# Designing a minibinder for a DUF7662 domain

The target is a DUF7662 domain-containing protein from Alphaproteobacteria.

Target sequence: MSREALMRDAARRGKYAPLYRHLDQMRGDEWATTFRELEQILGFRLPNSARLYRPWWANDVKSGHSQSMAWSMAGWKTGNVDLDAETLEFRRDKR

Starting minibinder: MKKVTNKEFDKALKKFIRIQGKISVEEFAERFAKYNPEAAEAYYEVMKEAQSLFGKLEPLSQFFYAEANLSEDFFQLLLRFLLSQ

Computed backbone of the complex, before any changes:
Amino acid sequence: MSREALMRDAARRGKYAPLYRHLDQMRGDEWATTFRELEQILGFRLPNSARLYRPWWANDVKSGHSQSMAWSMAGWKTGNVDLDAETLEFRRDKR
Amino acid sequence: MKKVTNKEFDKALKKFIRIQGKISVEEFAERFAKYNPEAAEAYYEVMKEAQSLFGKLEPLSQFFYAEANLSEDFFQLLLRFLLSQ
């Protein structure tokens, strides 16, 4: 099994799988959302690091971030993360 | 278990980065096991999984991975161990 297939399987089975499923079924190329809405989709609170550290939202899948795996393997990237407002955008990766 | 404060959380993260810059995951887990053997075992298994999937991770990424993959109780024990260092 390729490394990419392993990473996709990990995203589907991991803690952030509900986010993976939500993004995978979405239509359109952009989704503006809030941390609260993400928590409703996930069924649990975001970890402290998500609210404290912008790097938590980084899109680099090679960094081993479970959350990044979920949105990246679904074909999406984060952007315009605002830790004070607790808002962000997802944009579809056009590859 | 009582959650650490945001100030303590940041302090623990800084200690984690410093320590993991100097010692291996295996050596860290051995030290953590002296503090709490069950939490250390869980931590080590989580970090081995991360290594299998991603290879060597930077300390910040190791911390985020542990936060995502340990139980809340075991992660709080990790934070308290770090604060004791």

Every structure and every verdict on binding here comes from computation, not from laboratory measurement.

1. What do L53Y and F63S do to the starting design, our first baseline? Result: the pair is predicted to be very harmful. Binder L53, in helix 3, only grazes target R3 and A10, and F63, in helix 4, only grazes target S49. The mutant cannot be placed reliably on the target, and such light contacts do not explain so large a drop.

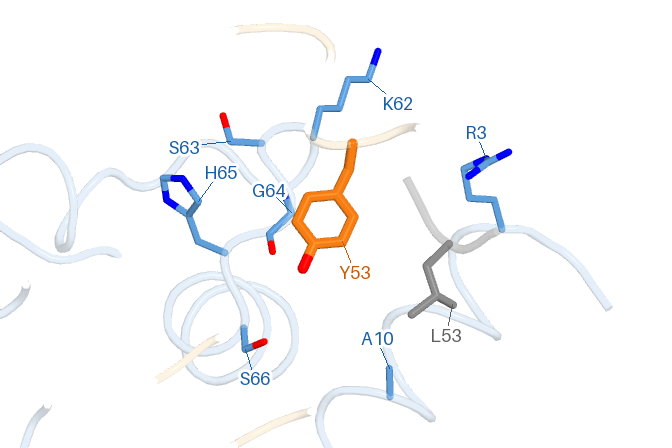
L53Y overlaid on the baseline's pose near target R3, A10 and K62 to S66, with the old side chain gray, the new one orange and target residues blue. The close-ups each come from a single predicted structure, whose polar contacts are dashed; the discussion ignores those that don't recur across predictions.

2. How does the binder take F63Y with A68L, both in helix 4? Result: computed binding goes down. The original residues make only faint contact, F63 with target S49 and A68 with target K15, Y16 and S66. Both replacements add bulk, which might crowd these spots, but the mutant's position is too uncertain to tell.

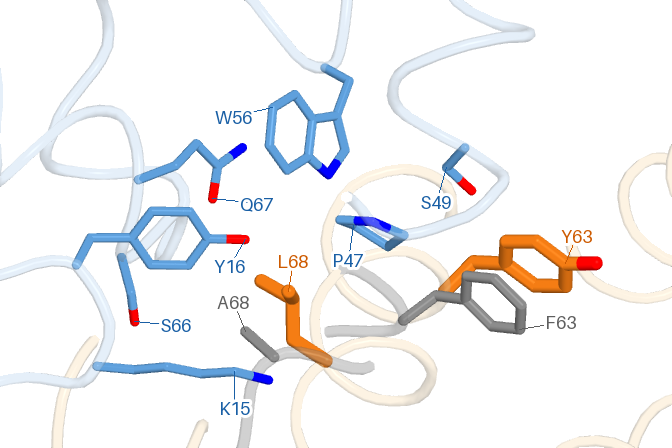
A68L and F63Y, with target K15, Y16, S49 and S66.

3. What happens with F9M, L57I and S61F together? Result: the mutant scores far below the baseline and has no dependable docked structure. Binder F9, in helix 1, rests against target N48, L52 and Y53, while loop residue L57 is peripheral. Binder S61, in helix 4, hydrogen-bonds to target H65 and the backbone of S63. A phenylalanine side chain cannot make those bonds, one plausible cause among the three changes.

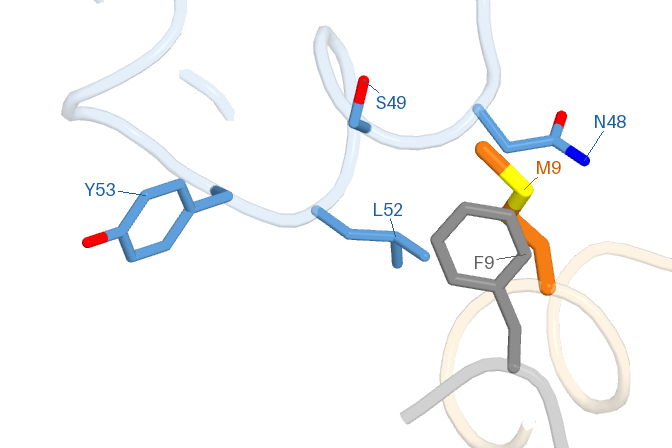
F9M, with target N48, S49, L52 and Y53.

4. What about leucine at two aromatic positions, F54L and Y65L? Result: this is predicted to diminish binding. Binder F54, in helix 3, lies against target M7, G64 and M69. Leucine keeps M7 and G64 and shows a backbone hydrogen bond to target R3, but no longer reaches M69. Binder L65, in helix 4, settles against target G64, which the tyrosine only skimmed. Lost reach at position 54 may outweigh the gains, though neither replacement is tested alone.

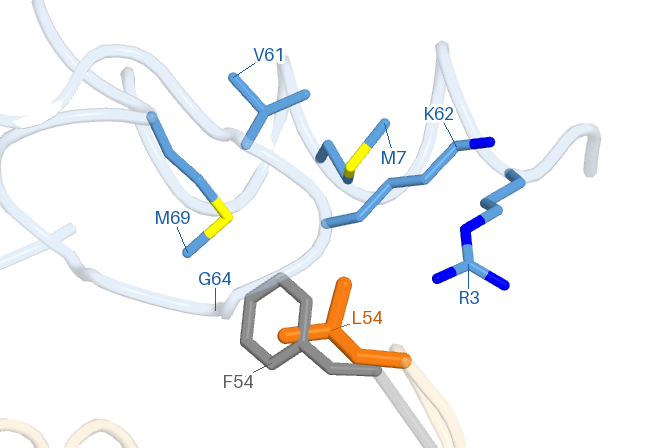
F54L, with target R3, M7, G64 and M69.

5. How do F63L and E67F fare in helix 4? Result: computed binding goes down sharply, and no trustworthy complex emerges. Binder F63 has little contact to lose, but E67 sits against target P47 and hydrogen-bonds to S49 and to the backbone of N48 and S49. Backbone NH groups at the start of a helix, as here, typically welcome a carboxylate. Phenylalanine offers them no partner, making E67F the likelier cause.

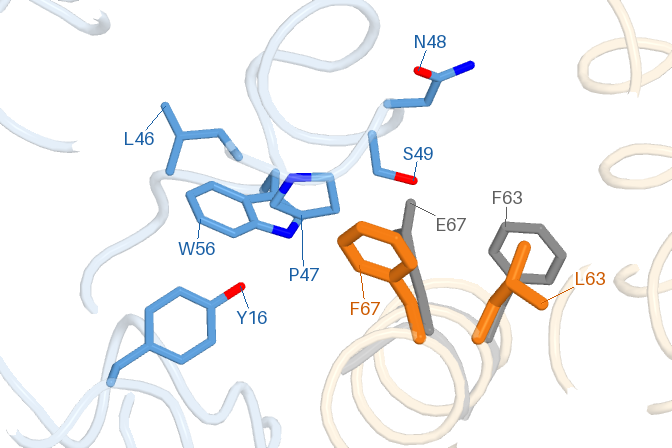
E67F and F63L overlaid on the baseline's pose, with target P47, N48 and S49.

6. What is the effect of L13V in helix 1 and L57P in the loop? Result: the pair is predicted to be harmless, with no clear gain, so the baseline stays. Binder V13 meets target Y53 as leucine did, and P57 remains marginal, just brushing target S63. Binder L60 and F64 pick up contact with target P55, and S61 with target S63, without changing the verdict.

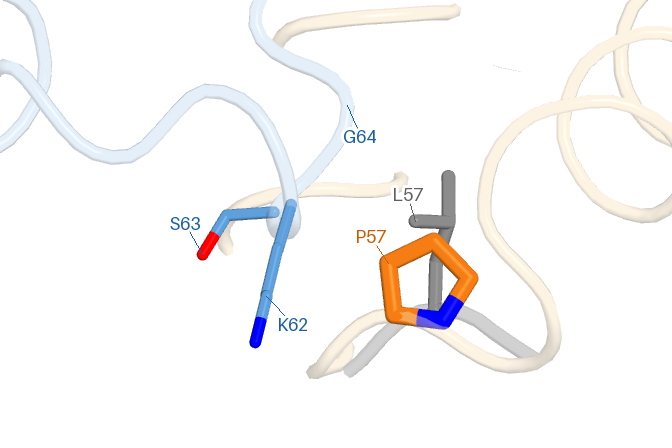
L57P, with target K62, S63 and G64.

7. What comes of adding charges with N6D and L53K? Result: the mutant outperforms the baseline in silico and takes its place. In helix 1, binder D6 loses the asparagine's hydrogen bond to target N48 and only skims L52. Binder K53 makes a backbone hydrogen bond to target R3, which leucine hardly reached. Binder L60 and F64 gain contact with target P55, while S61 loses its bond to the target S63 backbone. This mixed exchange does not clearly explain the improvement.

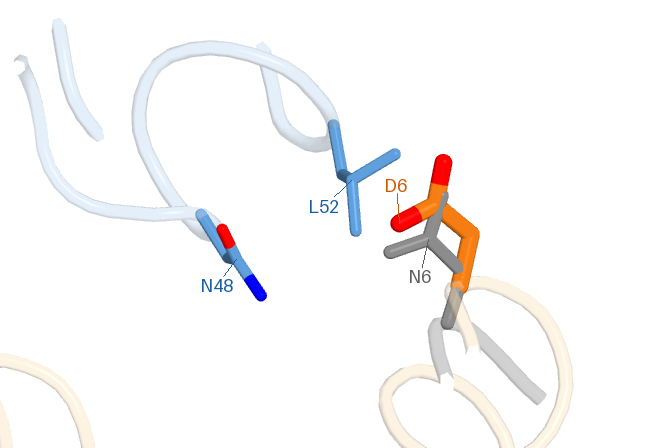
N6D, with target N48 and L52.

8. Where do L13F, S61R and E67L take the new baseline? Result: together they are predicted to be very harmful, leaving the binding mode unresolved. In the baseline, binder L13 touches target Y53, S61 hydrogen-bonds to target H65, and E67 holds target N48 and S49. Leucine cannot supply the glutamate's hydrogen bonds, and arginine may be too long for the serine's place. Either could account for the drop.

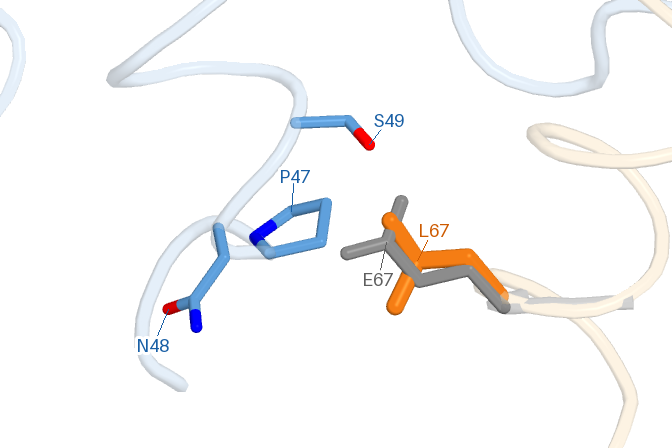
E67L overlaid on the baseline's pose, with target P47, N48 and S49.

9. How does the binder respond to F9H and A68D? Result: computed binding goes up substantially, and both replacements enter the baseline. Binder H9 keeps the phenylalanine's contacts with target N48, L52 and Y53 and adds hydrogen bonds to N48 and S49. A flat ring with polar nitrogens seems to suit this partly polar patch. Binder A68 hardly met target K15, whereas D68 nestles against K15 and Y16, forming a salt bridge and a backbone hydrogen bond with the lysine and a hydrogen bond with the tyrosine. Both replacements plausibly contribute.

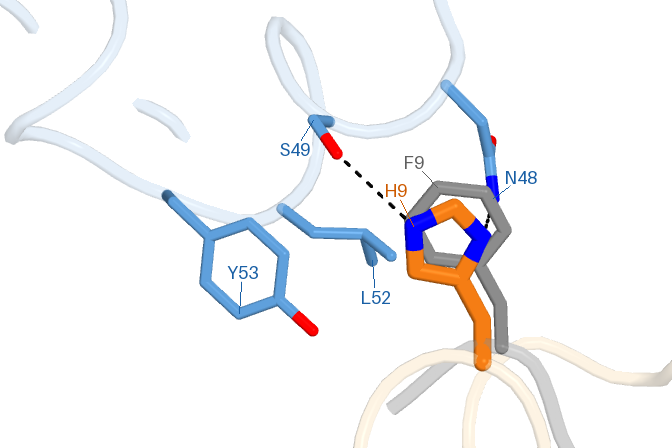
F9H, with target N48, S49, L52 and Y53.

10. What do L13F, E30K and A50K bring? Result: the trio is predicted to boost binding, and all three are carried forward. In helix 3, binder A50 has no lasting target contact, but the longer K50 lies along target G64 and hydrogen-bonds to its backbone. Binder F54 trades target G64 for L6. Binder F13 touches target Y53 as leucine did, and position 30, in helix 2, stays off the interface. K50 is the most visible change, though credit cannot be divided. L13F is evidently tolerated here, which points to its companions as the trouble in mutant 8.

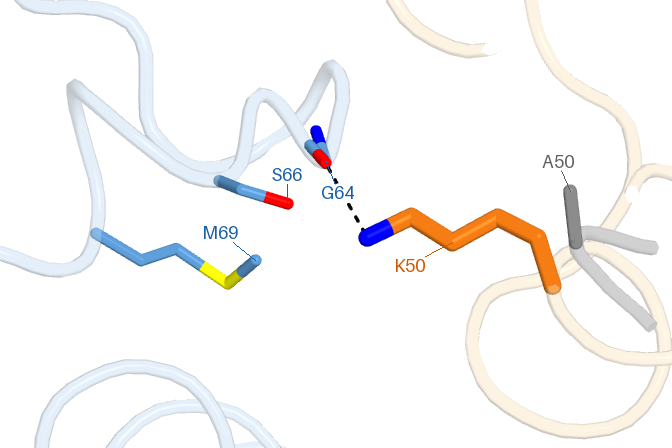
A50K, with target G64, S66 and M69.

11. What follows from replacing two phenylalanines with F54M and F64S? Result: the mutant underperforms by a wide margin in silico and finds no convincing placement. In the baseline, binder F54 covers target L6, M7 and M69, and F64, in helix 4, fits against target S49, Y53, W56 and H65. Serine would probably leave that aromatic-rich site largely empty, while methionine swaps a rigid ring for a flexible chain.

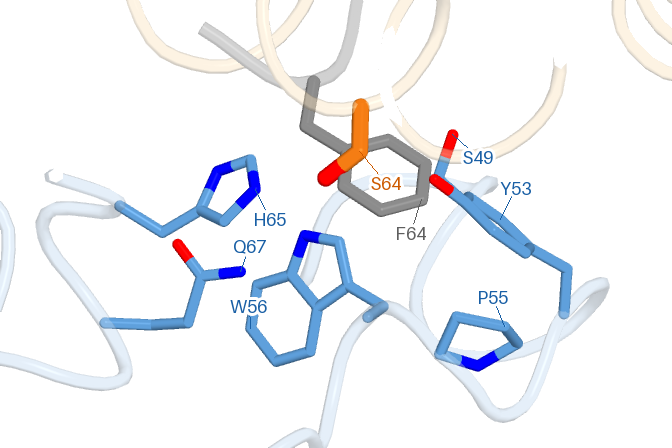
F64S, with target S49, Y53, W56 and H65.

12. What about F64L and E67D, which keep each side chain's general character? Result: computed binding again goes down steeply, with no reliable model of the complex. Leucine lacks the flat face that binder F64 presents to target Y53, W56 and H65. Aspartate keeps the charge of binder E67 but is one carbon shorter, and may not reach target N48 and S49. Shape or length probably matters at one or both positions.

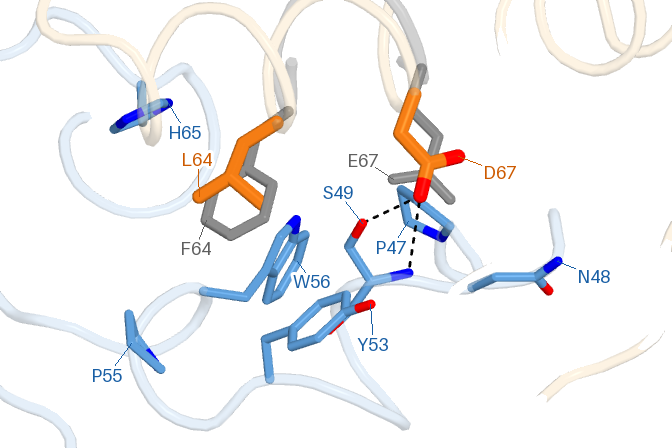
F64L and E67D, with target N48, S49, Y53, W56 and H65.

13. How do K50Y and K53L play out in helix 3? Result: the mutant scores below the baseline. Binder Y50 hydrogen-bonds to the backbone of target S63, giving up the lysine's hold on G64. Binder K53 now lies against target L6, and the restored leucine loses that contact and only grazes R3. Binder F54 also leaves target L6 for G64, while L60 gains target P55. The lysines may help seat this helix, although their separate roles are untested.

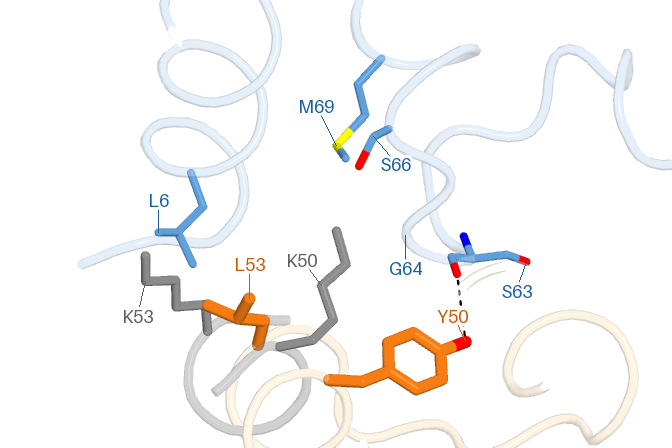
K50Y and K53L, with target L6, S63 and G64.

14. What does helix 4 make of L60F and E67M? Result: the pair is predicted to diminish binding greatly, and the mutant's docking is uncertain. Binder L60 has only glancing contact with target P55 and H65. Methionine roughly matches the length of binder E67 but lacks the carboxylate that bonds to target N48 and S49. That loss is a likely cause, though the added ring at position 60 could also matter.

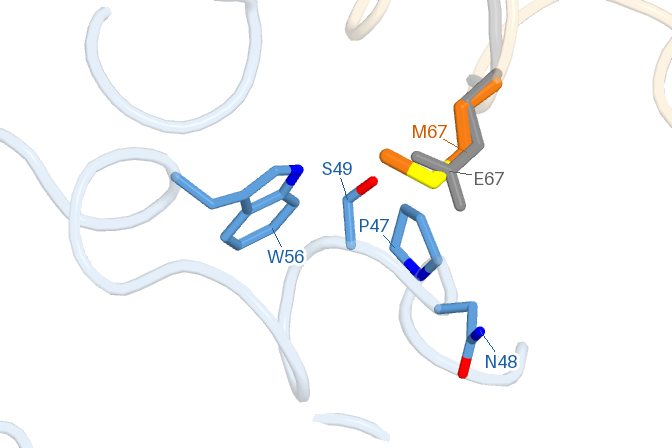
E67M overlaid on the baseline's pose, with target P47, N48 and S49.

15. What changes with S24G and L60M? Result: the replacements are predicted to be harmless but no real help, and neither is kept. Binder position 24 is in a loop and makes no steady target contact with either residue. Binder M60 meets target P55 more fully than leucine does. As in mutant 6, extra contact with this proline brings no evident benefit.

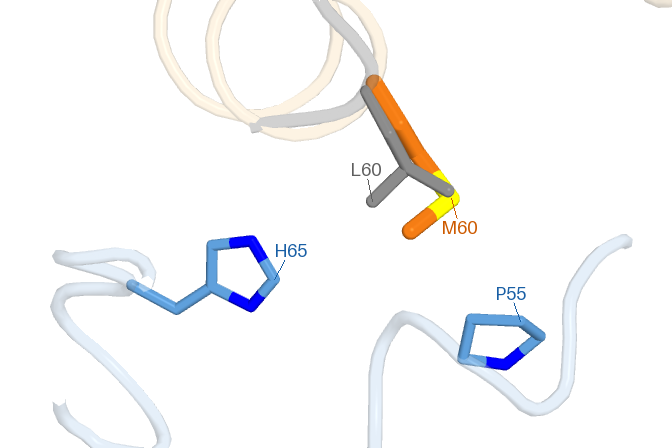
L60M, with target P55 and H65.

16. How does K50D fare alongside E67V? Result: the mutant scores far below the baseline, without a credible bound arrangement. Aspartate cannot donate a hydrogen bond to the target G64 backbone as binder K50 presumably does. Short, nonpolar valine cannot reproduce the bonds from binder E67 to target N48 and S49. Both changes could therefore contribute.

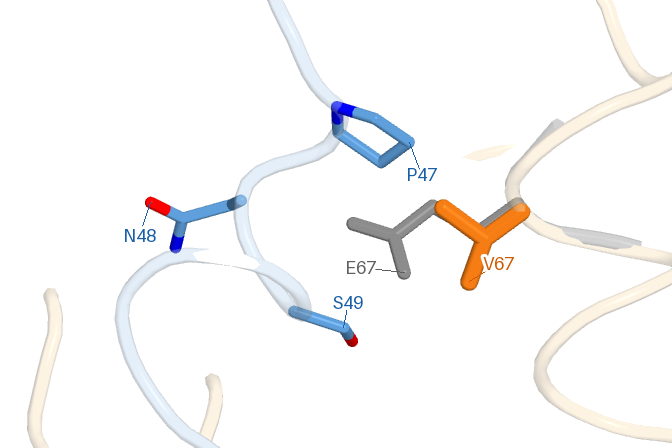
E67V overlaid on the baseline's pose, with target P47, N48 and S49.

The best design overall is mutant 10, which carries N6D, F9H, L13F, E30K, A50K, L53K and A68D. It is predicted to bind far better than the starting design, and its interface is modelled with confidence.

Final minibinder: MKKVTDKEHDKAFKKFIRIQGKISVEEFAKRFAKYNPEAAEAYYEVMKEKQSKFGKLEPLSQFFYAEDNLSEDFFQLLLRFLLSQ

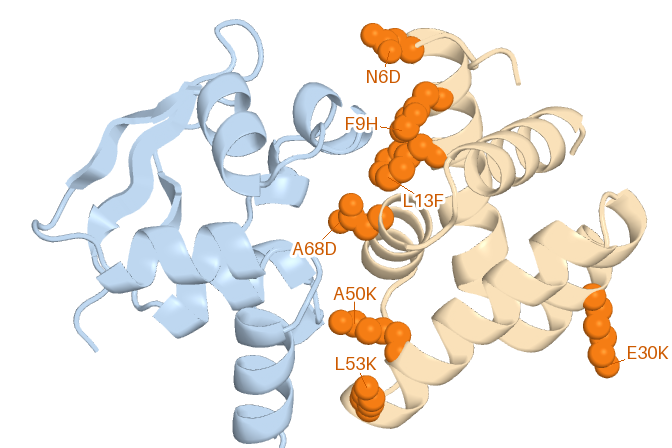
The final complex, with the target pale blue, the binder pale orange and side chains that differ from the start as orange spheres.

So what does this target want? In binder helix 4, the predictions favor glutamate at 67 for target N48 and S49, phenylalanine at 64 against target Y53, W56 and H65, and a small hydrogen-bonding serine at 61 for target H65. Aspartate at 68 complements target K15 and Y16.

In binder helix 1, they favor a polar ring, histidine, at 9 beside target N48 and S49. Binder D10 hydrogen-bonds to target Y53, and a hydrophobic residue at 13 leans on the same tyrosine, with some latitude in size. In the final model, binder D6 hydrogen-bonds to target N48 and forms a salt bridge with R51, neither of which appears when it is first introduced. In helix 3, the favored set is phenylalanine at 54 over target L6, M7 and M69, with lysines at 50 and 53 reaching target G64 and L6.

Above all, the predictions argue against replacing binder E67 or F64, since every mutant that does so falls far behind, even with similar side chains. They also discourage bulky residues at binder position 61 and changes to F54 or F63. All of these replacements come paired with others, so each warning is an inference from the pattern.